Nanobody substitutions against a CoA-binding domain

The nanobody covers a surface of loops, helices and strands, part charged and part hydrophobic, on a CoA-binding domain-containing protein from Bacteroidota. All structures and binding effects here are computed predictions, not laboratory measurements.

Target sequence: MKDTTLVMGASENVQRYSNMAIRKLLSHNHKVKAFGIRGGEVEGVTIEKLPVHCDIIDTVTLYLNPTNQKPYYDYILGLKPRRVIFNPGTENSELQNLLKENNISFEEACTLVLLSTNQY

Starting nanobody: EVQLVESGGGVVQPGGSLRLSCAASGFTLSKVLTYWYRQAAGIERELIASITKRGKANYVDSVKGRFTISRDNSENTMYLQMNSLRAEDTGLYYCAALIFEPDDDFAVDLREYWGQGTLVTVSS

Here is the predicted structure of the unmutated complex.
Amino acid sequence: MKDTTLVMGASENVQRYSNMAIRKLLSHNHKVKAFGIRGGEVEGVTIEKLPVHCDIIDTVTLYLNPTNQKPYYDYILGLKPRRVIFNPGTENSELQNLLKENNISFEEACTLVLLSTNQY
Amino acid sequence: EVQLVESGGGVVQPGGSLRLSCAASGFTLSKVLTYWYRQAAGIERELIASITKRGKANYVDSVKGRFTISRDNSENTMYLQMNSLRAEDTGLYYCAALIFEPDDDFAVDLREYWGQGTLVTVSS
Repeated sequence: MKDTTLVMGASENVQRYSNMAIRKLLSHNHKVKAFGIRGGEVEGVTIEKLPVHCDIIDTVTLYLNPTNQKPYYDYILGLKPRRVIFNPGTENSELQNLLKENNISFEEACTLVLLSTNQY
Repeated sequence: EVQLVESGGGVVQPGGSLRLSCAASGFTLSKVLTYWYRQAAGIERELIASITKRGKANYVDSVKGRFTISRDNSENTMYLQMNSLRAEDTGLYYCAALIFEPDDDFAVDLREYWGQGTLVTVSS
């Protein structure tokens, strides 16, 4: 079964790490959903401008700073992912406490590093 | 100005050990993700080890158990201890850092910085 990853903070800009993450996730045969306020498309993945309902999300990978995570706490918790990845610059103890209270695993890691080291 | 300066490379026989150093200036190593990668001739750079700001280390399988990444926060220096060296470990070793760029207030933007590299040659 292929795992679905939700990329929050997605961008069409090929120089952004969230863009690179989408492309690398696809090259590693993961399903990708993407959310980013500017919208767009990356290799066939639509970047939704609003948080849409997703049936099964294994991993949420965050490219949002802590302030911009706040409106999405309930959305992320409601997805009930197996894990949330806090990429560099996104670490947020407030959300991490909420994840812990809801028995959702999280780690502070770079998604590209995890993929490159076969530890995704 | 962000700078990373690698040192400690050299020529060593198979089975030997080297300790690489990465001296950082212009930022604090313990606040960012840092990592080592290497480049053998004719091959793209490959990530081999990383350490998060909280100290969690990750390694690729080819070096796991032989290499150890660490840092000394008081000297703002990262290390790579390389044991049980093999011929295939030969290459140019770079340290790197991913630093948050405050260019986009909705999503994070990261910039990678790296040094000039230090050469490791493993030969009999």

Numbering runs sequentially along each chain, not by an antibody scheme. Residues belong to the binder unless marked as the target's.

1. In CDR3, D105 hydrogen-bonds through its backbone to target N65 and N68, and A107 rests on target G9. Which way does binding move with D105->L and A107->D? Predicted binding improves, and both substitutions carry forward. L105 makes little contact, whereas D107 adds a salt bridge to target R16, hydrogen bonds to target R16 and S18, and contact with target Y63. The aspartate probably helps, though this round cannot isolate it.

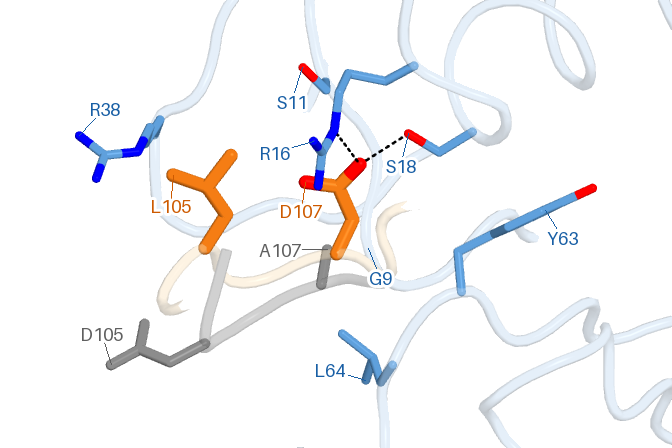
A107->D and D105->L appear near target R16, S18 and Y63, with old side chains gray, new ones orange and target residues blue. The close-ups each come from a single predicted structure, whose polar contacts are dashed; a bond that most other predictions lack is treated as absent in the text.

2. Y59 in CDR2 grazes target T117 and Q119, while L98 in CDR3 lies against target Y17. Would Y59->Q with L98->M make the complex more or less stable? Far less stable, by prediction, so neither is kept. The variant cannot be placed reliably, leaving no contacts to explain why.

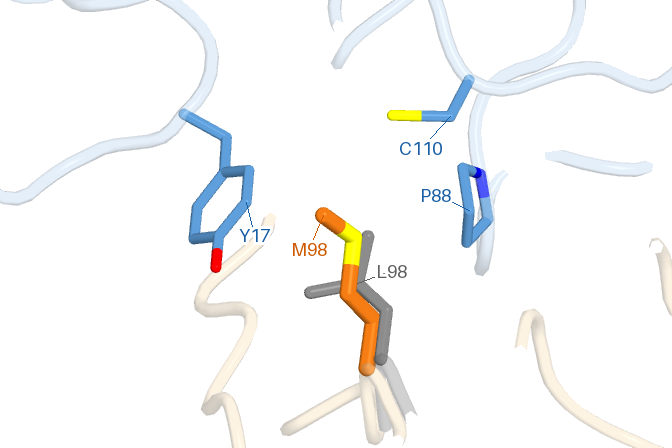
L98->M is shown with target Y17, P88 and C110.

3. N58 in CDR2 skims target L114, T117 and Q119. In CDR3, L105 brushes target R16 and N68, and F106 sits among target F35, I37, L64 and Y72. How would N58->Y, L105->D and F106->W fare against the running best? Likely better, and all three carry forward. Y58 lies against target V113, L114, T117 and Q119, D105 pairs with target R16, and W106 keeps the phenylalanine's partners. Larger aromatic surfaces and the restored charge may each contribute.

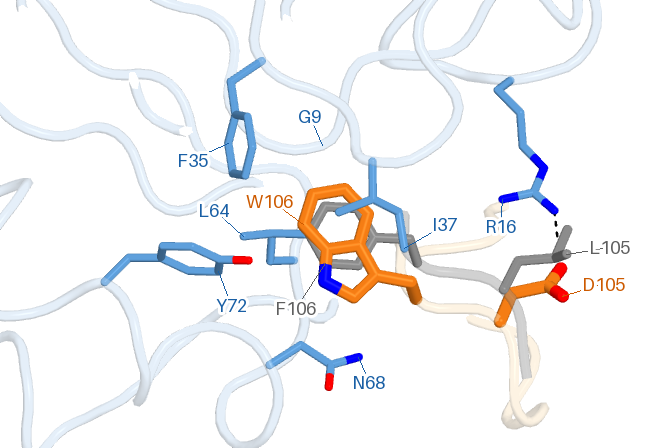
F106->W and L105->D appear among target R16, F35, I37 and Y72.

4. S50 in CDR2 touches target V113. In which direction does S50->I shift binding? Predicted binding falls steeply, so serine stays. No dependable bound structure emerges, but a branched side chain may be too bulky beside this target helix.

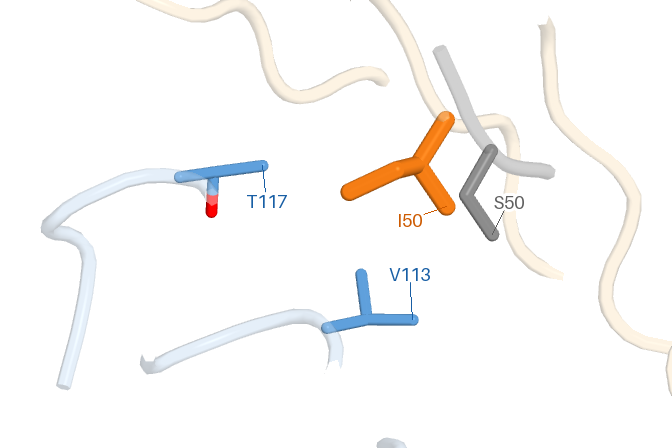
S50->I is shown beside target V113 and T117.

5. In CDR3, D107 touches target G9 and pairs with target R16, while L110 contacts target Y17 and P88. Would D107->Y with L110->H raise or lower the complex's stability? Modelled stability drops, and both are discarded. Y107 reaches target S11 and R38 but forms no salt bridge, and H110 loses target P88. The new contacts apparently cannot replace the lost charge pairing and hydrophobic fit.

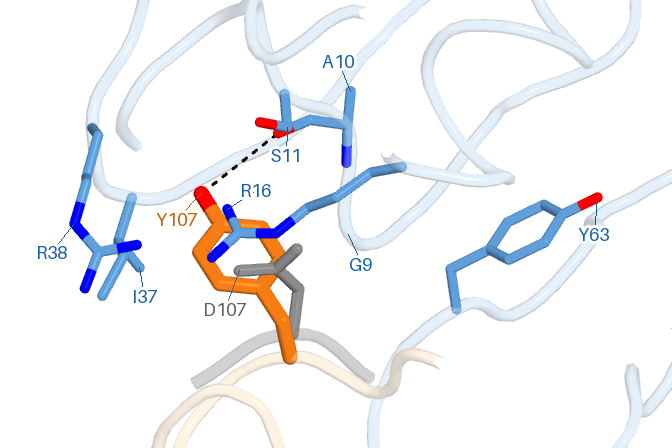
D107->Y appears with target S11, R16 and R38.

6. T52 in CDR2 grazes target E108, D107 pairs with target R16, and L110 spans target Y17 and P88. How would T52->S, D107->L and L110->I compare with the running best? Likely far worse, so none is kept. S52 has no lasting contact, L107 retains only target G9, and I110 only target Y17. V108 also loses its backbone hydrogen bond to target Y63, suggesting that CDR3 slips.

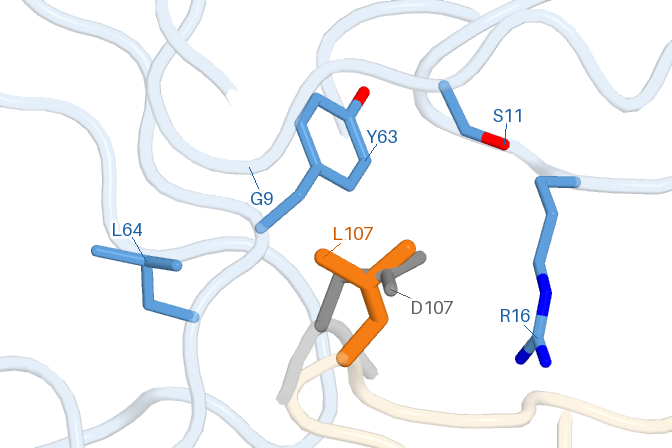
D107->L is shown near target G9, R16 and Y63.

7. L33 in CDR1 rests on target P88 and C110, T52 brushes target E108, and L98 meets target Y17. Which way do L33->F, T52->N and L98->V move binding? Downward in the prediction, so the running best stands. F33 trades target C110 for target E108 and A109, N52 hydrogen-bonds to the backbone of target E108, and V98 keeps its partner. V108 loses target T90, but the contacts identify no single cause.

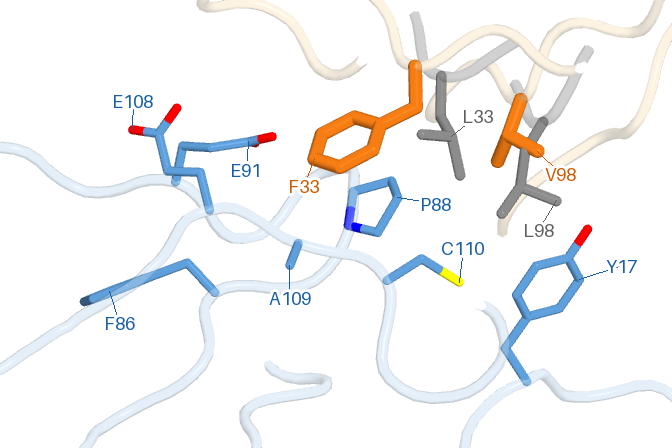
L33->F and L98->V appear with target Y17, P88 and C110.

8. Y59 in CDR2 now only skims target T117. Would Y59->L leave the complex more or less stable? Less stable, as computed, so tyrosine stays. L59 grazes target T117 and Q119, which explains little. The tyrosine may instead support the nanobody's own structure.

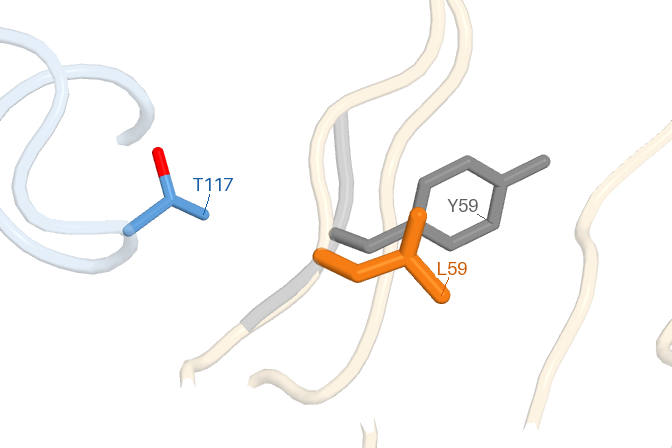
Y59->L is shown beside target T117.

9. D109 in CDR3 lies against target R16 and forms a salt bridge with it. How would D109->N fare against the running best? Likely far better, and it carries forward. N109 hydrogen-bonds to target R16, D103 gains a salt bridge to that arginine, and D107 regains target S18 and Y63. Removing a charge from this aspartate-rich loop plausibly eases internal repulsion while preserving a polar contact.

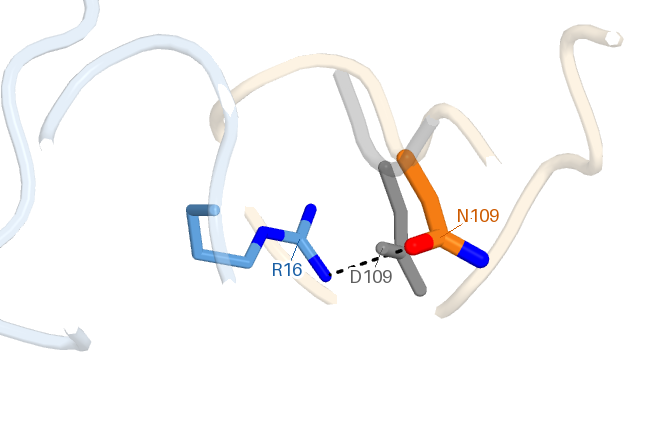
D109->N appears next to target R16.

10. V108 in CDR3 nestles against target Y63, L64, N65 and T90, and N109 hydrogen-bonds to target R16. Where does binding go with V108->D and N109->G? Predicted binding deteriorates sharply, and both are dropped. D108 shifts to target Y17, G109 scarcely reaches target R16, and W106 and D107 lose contacts. Burying a carboxylate is costly and glycine adds flexibility, so either could unseat the loop.

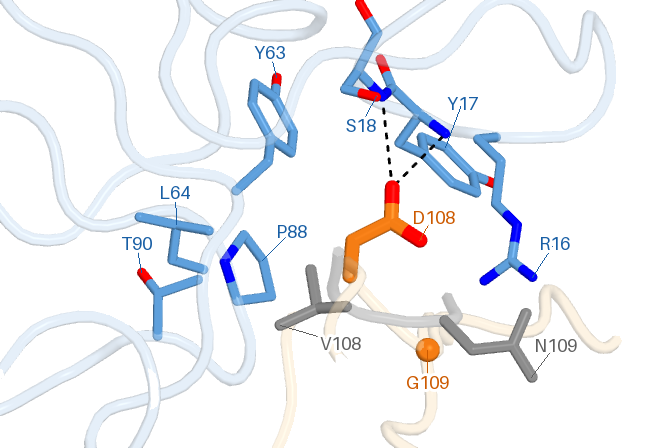
V108->D and N109->G appear with target R16, Y17 and Y63.

11. R54 in CDR2 forms a salt bridge with target E108. Would R54->K make the complex more or less stable? About equally stable in the model, so arginine remains. Lysine makes the same bridge, suggesting that either positive side chain serves.

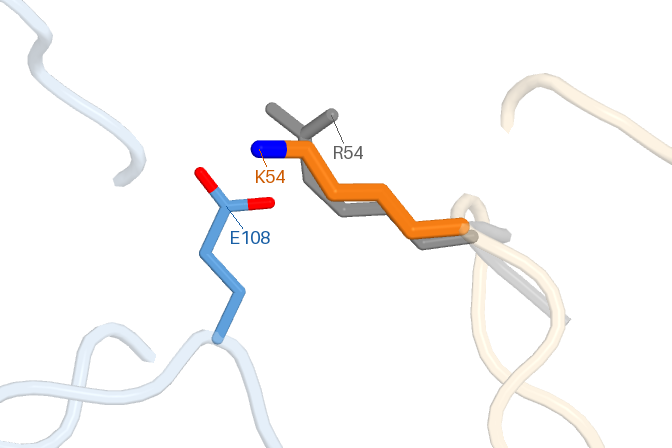
R54->K is shown with target E108.

12. K53 in CDR2 pairs with target E91. How would K53->R compare with the running best? Likely on par, and lysine remains. R53 still touches target E91 but bridges to target E108, apparently an even exchange.

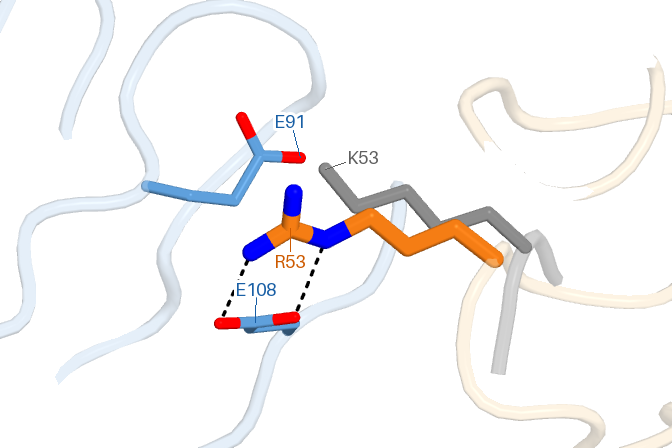
K53->R appears near target E91 and E108.

13. L110 in CDR3 sits against target Y17 and P88. Which way does L110->I alone move binding? Predicted binding weakens, so leucine stays. I110 keeps both partners and adds target Y63, but L33 loses target P88. Branching nearer the backbone may disturb the shared packing.

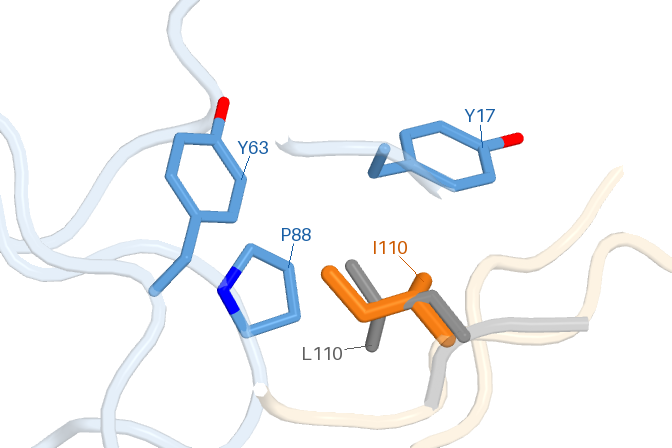
L110->I is shown among target Y17, Y63 and P88.

14. In CDR3, L98 contacts target Y17, and D107 engages target G9, R16, S18 and Y63. Would L98->G with D107->G raise or lower the complex's stability? Computed stability falls greatly, and neither is kept. G98 makes no steady contact, and G107 merely brushes target Y63 and N65. Lost side-chain interactions and a looser loop are both plausible causes.

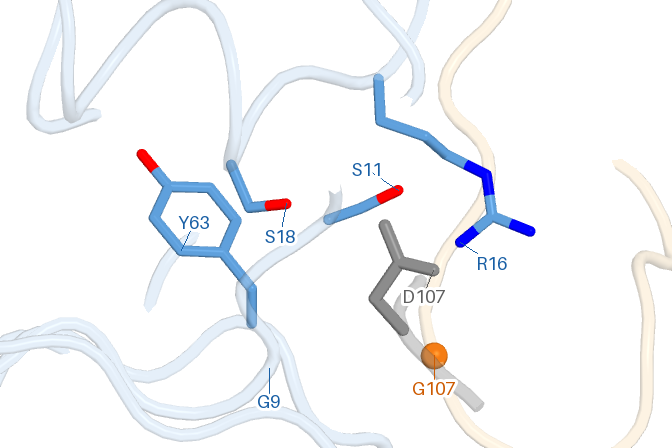
D107->G appears with target R16, S18 and Y63.

15. Y58 in CDR2 covers target V113, L114, T117 and Q119, while V108 in CDR3 meets target Y63, L64, N65 and T90. How would Y58->T with V108->L fare against the running best? Likely far worse, so both are set aside. T58 loses target V113 and L114. L108 keeps its backbone hydrogen bonds but swaps target L64 for target G89, and D107 loses hydrogen bonds to target R16 and S18. Threonine may be too small, leucine too long, or both.

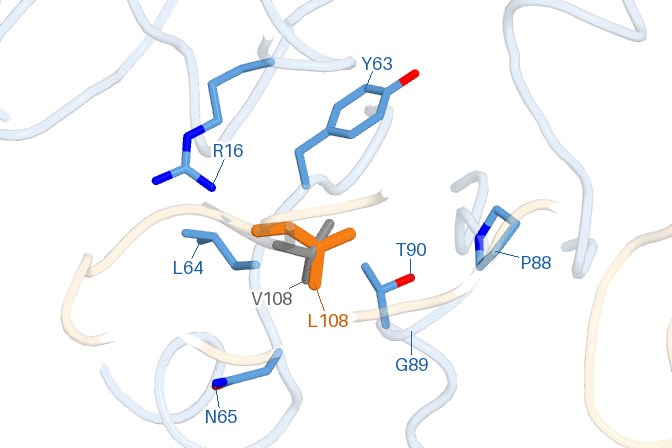
V108->L is shown with target Y63, L64, G89 and T90.

The best variant overall comes from round 9. It carries N58->Y, F106->W, A107->D and D109->N, and is predicted to bind far better than the start.

Final nanobody: EVQLVESGGGVVQPGGSLRLSCAASGFTLSKVLTYWYRQAAGIERELIASITKRGKAYYVDSVKGRFTISRDNSENTMYLQMNSLRAEDTGLYYCAALIFEPDDDWDVNLREYWGQGTLVTVSS

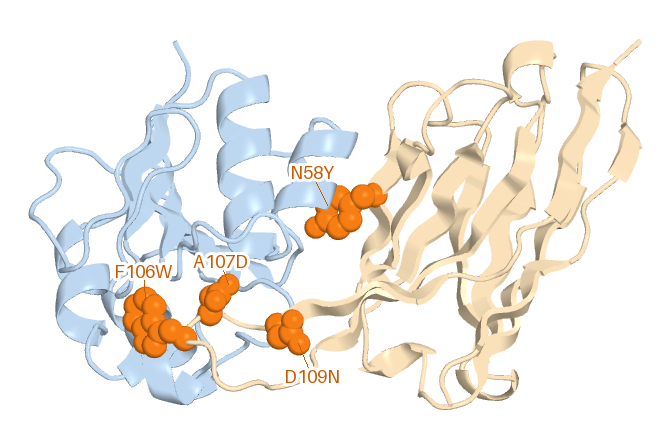
The final complex shows the target in pale blue and the binder in pale orange, with side chains that differ from the start as orange spheres.

The predictions favor a CDR3 with a large aromatic at 106, a compact valine at 108 against target Y63, and leucines at 98 and 110 beside target Y17. Around target R16, they favor aspartates at 105 and 107 but neutral asparagine at 109. In CDR2, they favor small serine at 50 and tyrosines at 58 and 59, with either lysine or arginine at 53 and 54 facing the target's glutamates. The preferences at 58, 98 and 105 through 108 rest on combined substitutions and are less certain.

The predictions argue against isoleucine at 50 or 110, leucine at 59 and aspartate at 109. More tentatively, they disfavor removing the charge at 107, adding charge or length at 108, and putting glycine at CDR3 contact positions.